# Sequence changes in a helical minibinder against a pyridoxamine 5'-phosphate oxidase-like domain

The most distinctive residue of this site is a tyrosine exposed on a target helix, offering a binder both a flat aromatic ring and a hydroxyl. The target is a putative pyridoxamine 5'-phosphate oxidase domain-containing protein from Erysipelotrichales. All structures and effects below come from a structure prediction model, not from measurement, and real binding may differ.

Target sequence: MDKIYNIYQINSFLFDAKVIHLSVVENNKAKSCPIEMHMYYDHKLMFAIGTDNPLYQSMKTNPHICLTAYRNDRKWFRYTGKAVFENDPRYSQMMIRRCPTLTRYYNNTTGYQLMMFHLEDSSSYIIDEFNNTFRTTI

Starting binder sequence: GFESLSKEERLEMLVEVLFIVREMAGEEQEAEIEEVLEKYGVSAKDLREYAREVLAKAGDDPDLRRDLRRAIRALARVERRIRRRQ

The predicted pose of the binder on its target:
């Protein structure tokens, strides 16, 4: 199965799950929050976090994170790796184009920015309801 | 053109369109599809024909089949939009 087809399947999984749980390490302790935005663009599966989210700074300090998502058929996804933020503003602009309501929260008035990232040095898995684990390629 | 793309580039281009048709609708969807076509240097007609080939060989994956059908329809609309500008 082609790498790009695996990415299609994962992106579709995330779309169906709707909510992605981000876990970070801050001062040797685990912290977590929900995030909702992801996209495949420019050959990368990417995620978003706003500068208003306190875990954004945690990721900048320690980029080793885990993303999980749970789907209604009791399958779940785990994606662990090093967060790398995108410097090109076109990525956040594309996310906003796909979800225009984000301008309500990320604009010059609030002073908050939407930051896009992808994972490197990563591993990804789909786990079924019986805990059978299937490695995916991203 | 389409013939100059590798097999992997063709699949990547199609998958980008599949994501667009799942996530967006209307004129915004068509505009984003046009940007993908411009990026790869491919006509809407050629990608639509490729999508039909992929659909014909698609197995028992109802989400993929649905997205492919939507992409084929969207590419037809994009082709007509481009023609009207010419």
């Amino acid at each position: 199965m082609d790498k790009i087809y695996n990415i299609y399947q994962i992106n579709s999984f995330l779309f169906d799950a709707k909510v992605i749980h981000l876990s970070v390490v801050e001062n040797n302790k685990a912290k977590s929050c929900p995030i909702e935005m992801h996209m495949y663009y420019d050959h990368k599966l990417m995620f978003a976090i706003g500068t208003d989210n306190p875990l954004y700074q945690s990721m900048k300090t320690n980029p080793h994170i885990c993303l999980t998502a749970y789907r209604n058929d009791r399958k779940w996804f785990r994606y662990t790796g090093k967060a790398v933020f995108e410097n090109d503003p076109r990525y956040s602009q594309m996310m906003i184009r796909r979800c225009p309501t984000l301008t309500r929260y990320y604009n010059n008035t609030t002073g908050y920015q939407l930051m896009m990232f992808h994972l490197e040095d990563s591993s990804s898995y789909i786990i079924d309801e019986f805990n059978n684990t299937f490695r995916t390629t991203i | 053109g389409f013939e100059s793309l590798s097999k992997e580039e063709r699949l990547e281009m199609l998958v980008e369109v599949l994501f667009i048709v799942r996530e967006m609708a209307g004129e915004e969807q068509e505009a984003e599809i046009e940007e993908v076509l411009e990026k790869y240097g491919v006509s809407a007609k050629d990608l639509r024909e490729y999508a039909r080939e992929v659909l014909a060989k698609a197995g028992d994956d109802p989400d993929l089949r649905r997205d492919l059908r939507r992409a084929i329809r969207a590419l037809a609309r994009v082709e007509r939009r481009i023609r009207r500008r010419q």

That tyrosine is Y8. On the same face of the target lie I4, N11 and F15, then the acidic D16; basic R97 and R98 sit nearby, and a strand carries M39 and Y40. The starting binder is a small helical protein that lays its helix 1 along this surface. There, L11, V15, L18 and F19 cover the target's apolar patches, R22 pairs with D16, and E23 pairs with R98. Helix 2 adds acidic residues near R97 and R98, and helix 4 approaches Y8. Each step below is compared with the incumbent, the best design at that point.

## 1. R22Y/E23Q/E32D

With R22Y/E23Q/E32D, predicted binding weakens, and the incumbent stays. In helix 1, R22 packs on the target's F15 and forms a salt bridge with D16, while E23 packs on F15 and pairs with R98. E32, in helix 2, also pairs with R98. The model finds no reliable placement for the variant, so its new contacts cannot be read. One likely factor is that neutral Y22 cannot replace the charge pairing with D16.

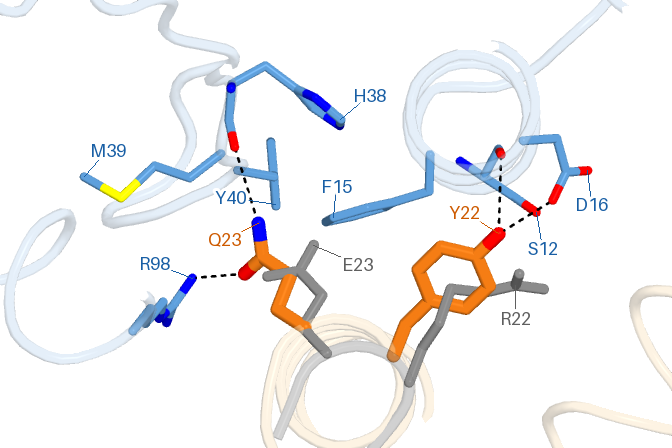
Close-up of R22Y and E23Q, with the old side chains in gray, the new ones in orange and target residues including F15, D16 and R98 in blue. In every panel, a dashed line is a polar contact in that particular model; the text follows the consensus of the predictions, so the two can differ.

## 2. F19Q/E23K

The F19Q/E23K substitution is predicted to enhance affinity for the target by a large margin, and it becomes the incumbent. F19, in helix 1, packs on the target's Y8, N11 and Y40; Q19 instead packs on F15 and hydrogen-bonds to the backbone of Y40. K23 gives up E23's salt bridge with R98 but packs on F15 and C99. Nearby, the binder's E16 gains a salt bridge with R98. Glutamine's polar amide probably suits this mixed surface, though the two mutations are not separated.

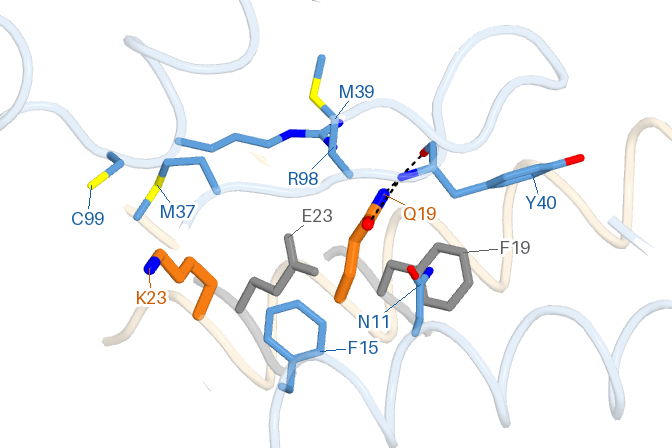
Close-up of F19Q and E23K beside target residues F15, Y40, R98 and C99.

## 3. L11E/M24K/V54E

For the L11E/M24K/V54E variant, the predicted binding affinity improves greatly, and all three mutations are carried forward. In helix 1, L11 packs on the target's I4, whereas E11 packs on Y8. In the loop after that helix, K24 keeps M24's packing on R98 and adds a hydrogen bond to the backbone of R97. In helix 3, V54 has no steady contact, but E54 packs on Y8. E32 loses its contacts with R98. The new hydrogen bond, which methionine could not make, may contribute; no single mutation can be credited.

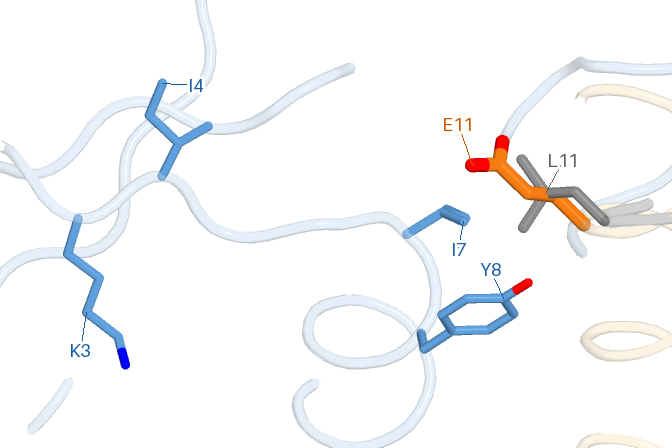
Close-up of L11E near target residues I4, I7 and Y8.

## 4. Q19M/K23D

By the model's reckoning, the Q19M/K23D variant is a far weaker binder than the incumbent, which is retained. By now Q19 hydrogen-bonds to the target's N11 and R98 and packs on F15, M39 and Y40, while K23 packs on F15 and C99. The variant has no dependable predicted pose. Methionine can fill space but lacks the amide needed for those hydrogen bonds, a plausible cause, although D23 may share in the loss.

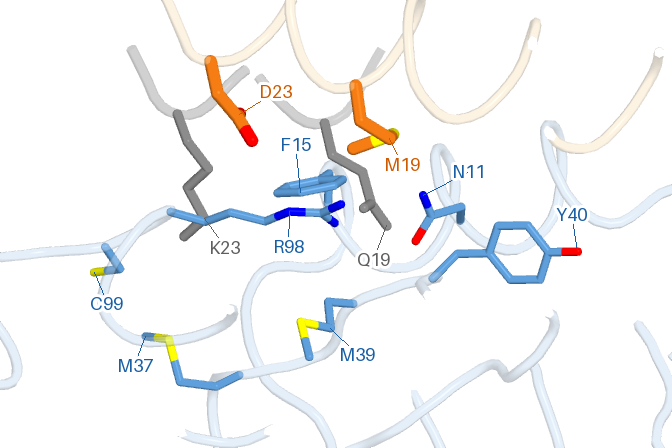
Close-up of Q19M and K23D among target residues N11, F15, M39, Y40 and R98.

## 5. K39F/D63E

Where K39F/D63E is made, this binder's predicted affinity slips badly, and the incumbent stays. K39, in helix 2, has only marginal contact with the target's Y41; F39 packs on M94. D63, in helix 4, pairs with R71 despite lying close to acidic D16 and D73, and E63 keeps only marginal contact with R71 and D16. Elsewhere, E12 loses its hydrogen bond to H43 and its packing on D42 and H43. That lost polar anchoring may explain the decline, but the pair leaves its source unresolved.

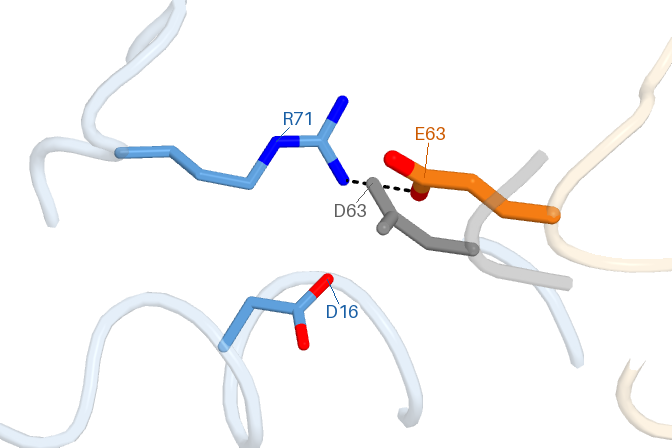
Close-up of D63E beside target residues D16 and R71.

## 6. Q19E/E54M

With Q19E/E54M, predicted binding weakens sharply, and the incumbent is kept. Q19 joins the target's N11 and R98 through hydrogen bonds and packs on F15, M39 and Y40; E54 packs on Y8 from helix 3. Neither replacement can be placed with confidence. An acidic E19 might in principle pair with R98, so simple charge matching does not explain the result.

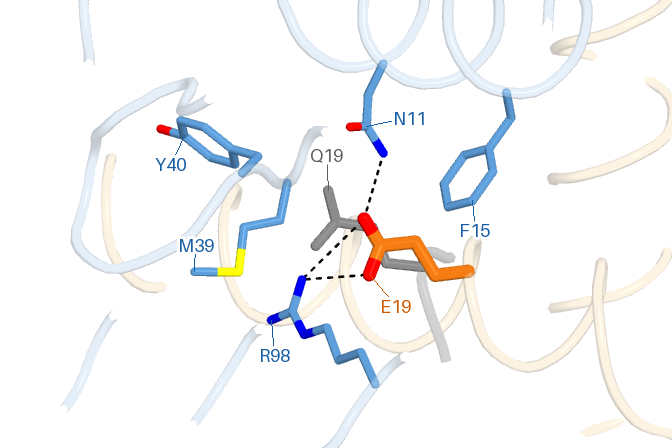
Close-up of Q19E with target residues N11, F15, M39, Y40 and R98.

## 7. I20A/D63E/L64V

The I20A/D63E/L64V substitution is predicted to be nearly neutral with respect to affinity for the target, and the incumbent is retained. I20 has only marginal contact with the target's R98, and A20 has none that is steady. E63 loses D63's salt bridge with R71 but stays near D16 and D73. In helix 4, L64 packs on Y8, and V64 does so too, adding Q9. Valine remains apolar, which probably helps preserve the contact with Y8.

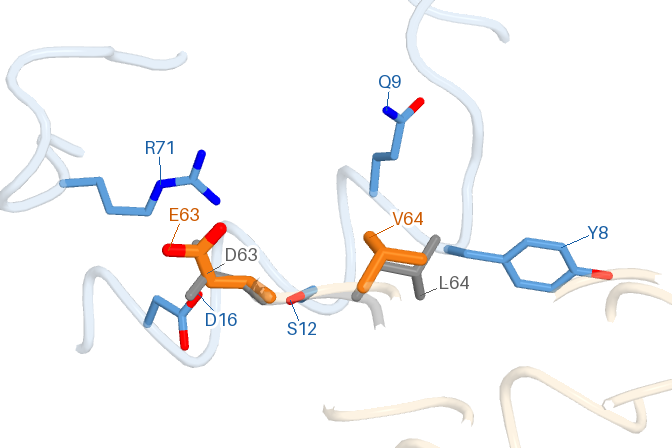
Close-up of D63E and L64V near target residues Y8, Q9, D16 and R71.

## 8. L18I/D67Q

For the L18I/D67Q variant, the predicted binding affinity declines steeply, and the incumbent stays. L18, in helix 1, packs on the target's Y8; I18 makes only weak contact there and with N11. D67, in helix 4, hydrogen-bonds to S12, but Q67 hardly reaches it. Q19 also loses its hydrogen bond to N11. Isoleucine is as apolar as leucine but branches differently, so a poorer fit against Y8 is one possible reason.

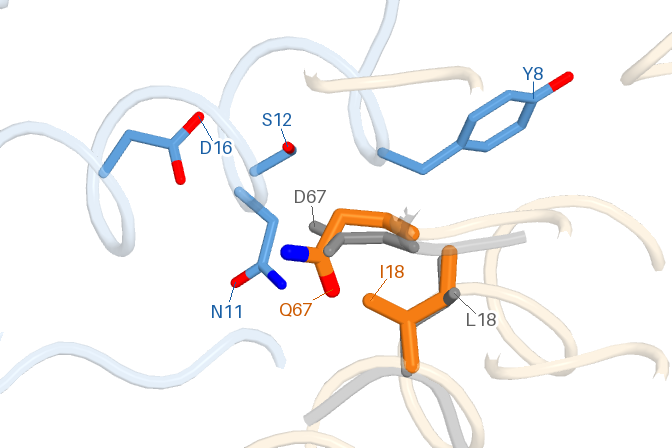
Close-up of L18I and D67Q beside target residues Y8, N11 and S12.

## 9. L18A/Q19G/D61N

By the model's reckoning, the L18A/Q19G/D61N variant is a much weaker binder than the incumbent, which remains in place. L18 covers the target's Y8, Q19 makes the hydrogen bonds to N11 and R98, and D61, in the loop before helix 4, hydrogen-bonds to Q9. The model cannot settle the variant's pose. Alanine and glycine remove much of the side-chain surface at neighboring positions, which probably matters, but the part played by N61 is unknown.

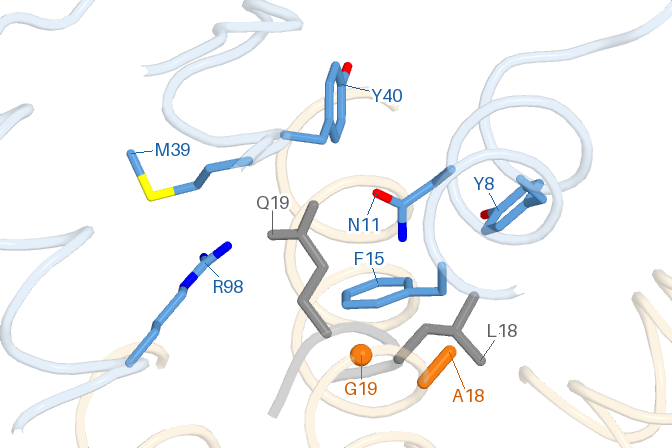
Close-up of L18A and Q19G near target residues Y8, N11, F15 and R98.

## 10. Q19Y/E32Q

Where Q19Y/E32Q is made, this binder's predicted affinity slips by a wide margin, and the incumbent holds its place. Y19 packs on the target's F15 and R98 but loses Q19's hydrogen bonds to N11 and R98. In helix 2, E32 packs on R97, while Q32 has no steady contact. V15 also loses N11, and E16 loses Y41. The larger aromatic ring may not fit where the amide did, though the mutation at 32 could contribute.

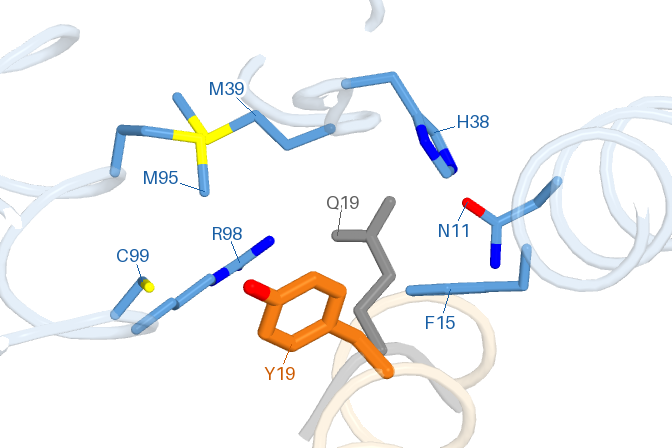
Close-up of Q19Y with target residues N11, F15, M39 and R98.

## 11. E9V/E11M/D67N

With E9V/E11M/D67N, predicted binding weakens greatly, and the incumbent is unchanged. Position 9 has no steady target contact before or after. M11 still packs on the target's Y8, as E11 does, but N67 loses D67's hydrogen bond to S12. Although Q19 itself is unaltered, its hydrogen bonds to N11 and R98 disappear. That loss of polar contact is a plausible reason, but which mutation provokes it is unclear.

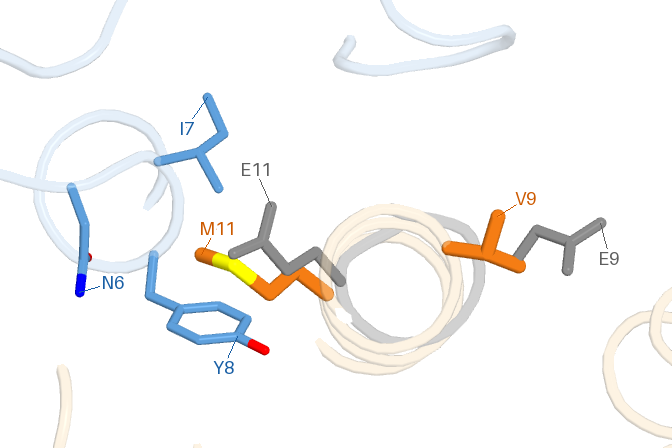
Close-up of E9V and E11M near target residues N6, I7 and Y8.

## 12. E11F/Y50I

The E11F/Y50I substitution is predicted to reduce affinity for the target severely, so the incumbent stays. E11 packs on the target's Y8 from helix 1, and Y50 hydrogen-bonds to the same residue from helix 3. No trustworthy arrangement emerges for the variant. Isoleucine has no hydroxyl with which to keep the hydrogen bond, a likely contribution that cannot be separated from that of F11.

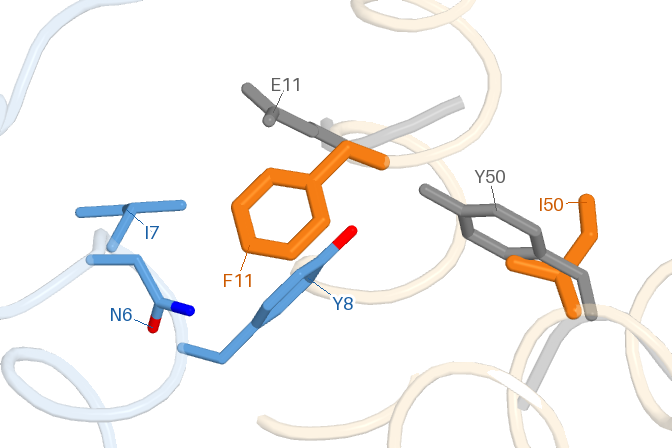
Close-up of E11F and Y50I, laid onto the earlier design's pose, with target residues N6, I7 and Y8.

## 13. E8D/Q19K

For the E8D/Q19K variant, the predicted binding affinity declines heavily, and the incumbent is kept. E8, near the start of helix 1, only grazes the target's H43. Q19 holds N11 and R98 by hydrogen bonds and packs on F15, M39 and Y40. The variant's interface is too uncertain to interpret. A positive K19 would probably be disfavored near the positive R98, although E8D is also present.

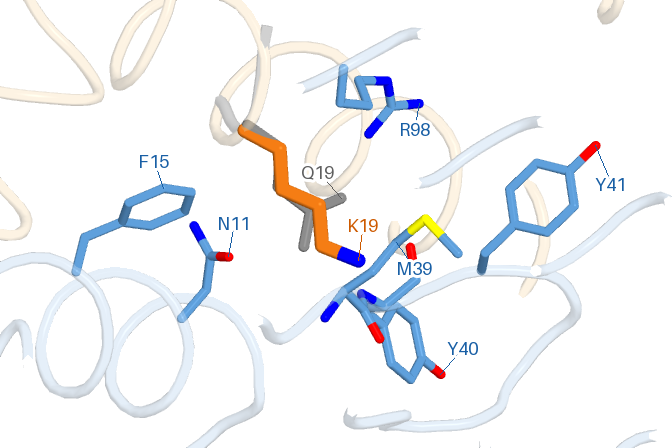
Close-up of Q19K, laid onto the earlier design's pose, with target residues N11, F15, Y40 and R98.

## 14. V15A/K24L/L64K

By the model's reckoning, the V15A/K24L/L64K variant is a far poorer binder than the incumbent, which is retained. V15 packs on the target's I7, Y8, N11 and Y40; K24 hydrogen-bonds to the backbone of R97 and packs on R98; L64 packs on Y8. The replacements have no confidently predicted contacts. Alanine's smaller side chain offers less surface at the central position 15, one plausible cause among three.

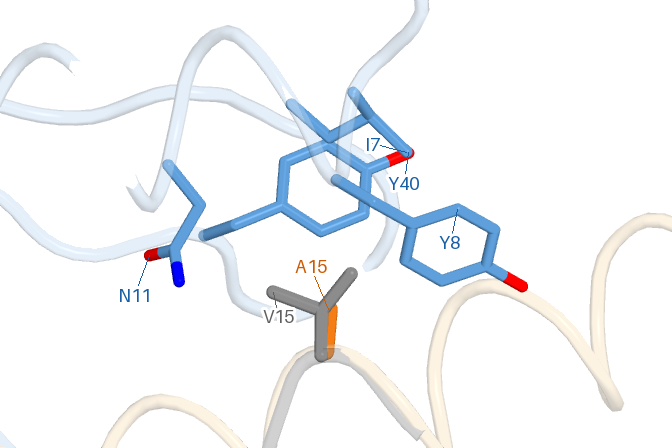
Close-up of V15A, laid onto the earlier design's pose, with target residues I7, Y8, N11 and Y40.

## 15. E11S/L14P

Where E11S/L14P is made, this binder's predicted affinity slips drastically, and the incumbent stays. E11 and L14 both pack on the target's Y8 from helix 1. The model offers no firm pose for the variant. Proline tends to disrupt a helix when placed within it, so P14 may disturb the whole binding surface; the effect of S11 is not isolated.

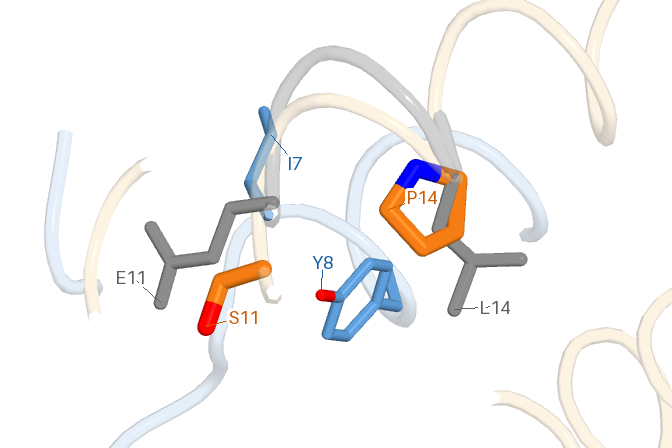
Close-up of E11S and L14P, laid onto the earlier design's pose, with target residues I7 and Y8.

## 16. E11I/Q19L/K23Y

With E11I/Q19L/K23Y, predicted binding weakens markedly, by a large margin, and the incumbent is kept. The binder shifts on the target. I11 packs on I4 rather than Y8, and L19 packs on Y8, N11 and F15 without Q19's hydrogen bonds. Y23 packs on F15 and hydrogen-bonds to D16 and the backbone of S12. L14 loses Y8. Leucine's inability to hydrogen-bond may outweigh these gains, but the three mutations remain entangled.

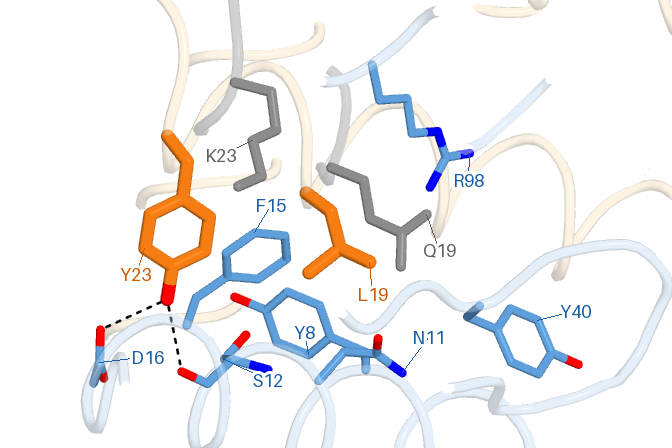
Close-up of Q19L and K23Y among target residues N11, S12, F15, D16 and R98.

## 17. F2L/K23L/D63E

The F2L/K23L/D63E substitution is predicted to enhance affinity for the target clearly, and it becomes the incumbent. Position 2 has no steady target contact in either form. K23 packs on the target's F15 and C99; L23 keeps both and adds R98. E63 loses D63's salt bridge with R71 but still packs on D16, while E11 gains I7. Leucine's apolar side chain probably suits F15 better than a charged lysine, though the variant does not isolate it.

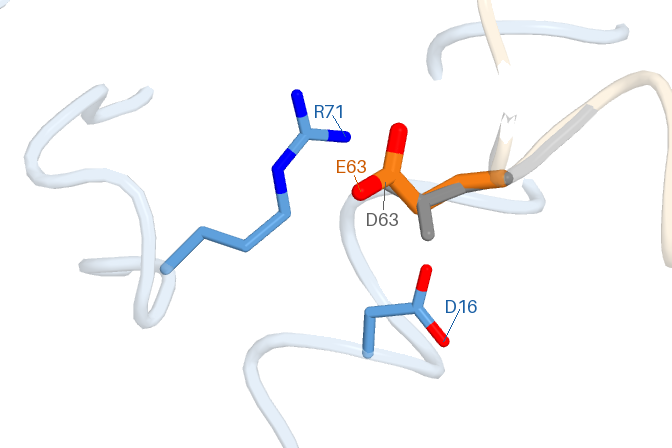
Close-up of D63E with target residues D16 and R71.

## 18. Q19M/R22K/D67S

For the Q19M/R22K/D67S variant, the predicted binding affinity declines, and the incumbent stays. M19 packs on the target's N11, F15, H38 and M39 but loses Q19's hydrogen bonds to N11, R98 and the backbone of Y40. K22 still packs on F15 without R22's salt bridge to D16, and S67 loses D67's hydrogen bond to S12. The missing polar contacts plausibly outweigh M19's packing.

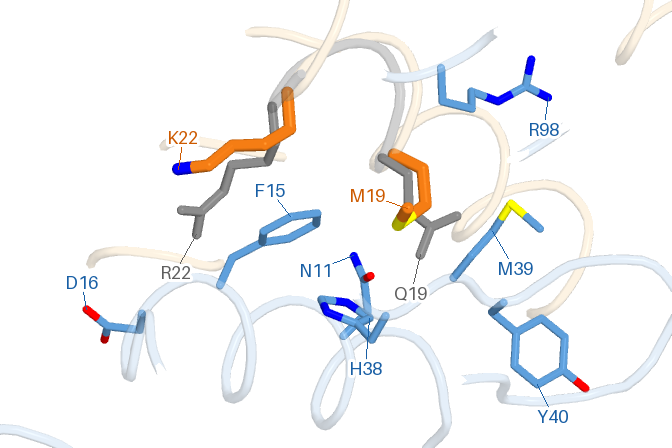
Close-up of Q19M and R22K near target residues N11, F15, D16, M39 and R98.

## 19. L14F/E32S/E54D

By the model's reckoning, the L14F/E32S/E54D variant is a weaker binder than the incumbent, which is retained. F14 still packs on the target's Y8, as L14 does, but D54 scarcely touches that residue where E54 packs on it. S32 loses E32's salt bridge with R97, and E35 loses its own. Uncharged serine cannot pair with R97, a likely part of the decline.

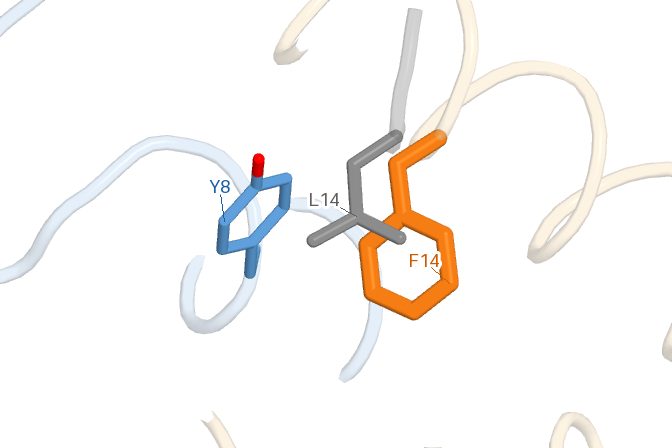
Close-up of L14F beside target residue Y8.

## The final design and what the target favors

The best design overall is the one from step 17, predicted to bind far better than the starting binder.

Final binder sequence: GLESLSKEEREEMLVEVLQIVRLKAGEEQEAEIEEVLEKYGVSAKDLREYAREELAKAGDDPELRRDLRRAIRALARVERRIRRRQ

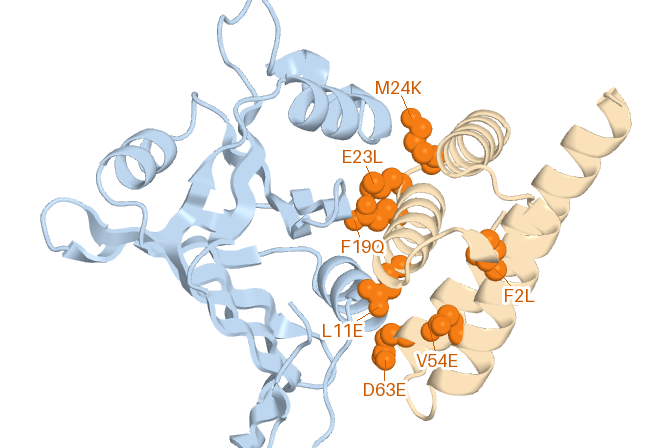
The whole final complex, with the target in pale blue, the binder in pale orange and the side chains that differ from the start as orange spheres.

The predictions favor a binder whose helix 1 combines apolar packing with well-placed polar groups. Around the target's Y8, they favor leucine at 14 and 18 and valine at 15. Position 64 also suits an apolar side chain, and valine there appears tolerable. Glutamate at 11 and 54 and tyrosine at 50 complete this region, though their replacements were always tested in company.

Position 19 gives the most consistent lesson: every variant replacing glutamine with a charged, apolar, aromatic or missing side chain is predicted to be weaker. Its amide serves N11 and R98 while the side chain packs on F15. Arginine at 22 is favored for pairing with D16, and leucine at 23 for packing on F15, R98 and C99.

At the edge, lysine at 24 reaches the backbone of R97, while glutamates at 32 and 35 suit R97's positive charge. Glutamate at 12 engages the D42–H43 turn, and aspartate at 67 reaches S12. Position 63 accepts either acid in some contexts, despite nearby D16 and D73.

The predictions advise against proline within helix 1, trading position 19's hydrogen bonds for packing alone, and removing the charges that face D16 or R97. Because the mutations came in groups, these remain preferences to test, not isolated effects.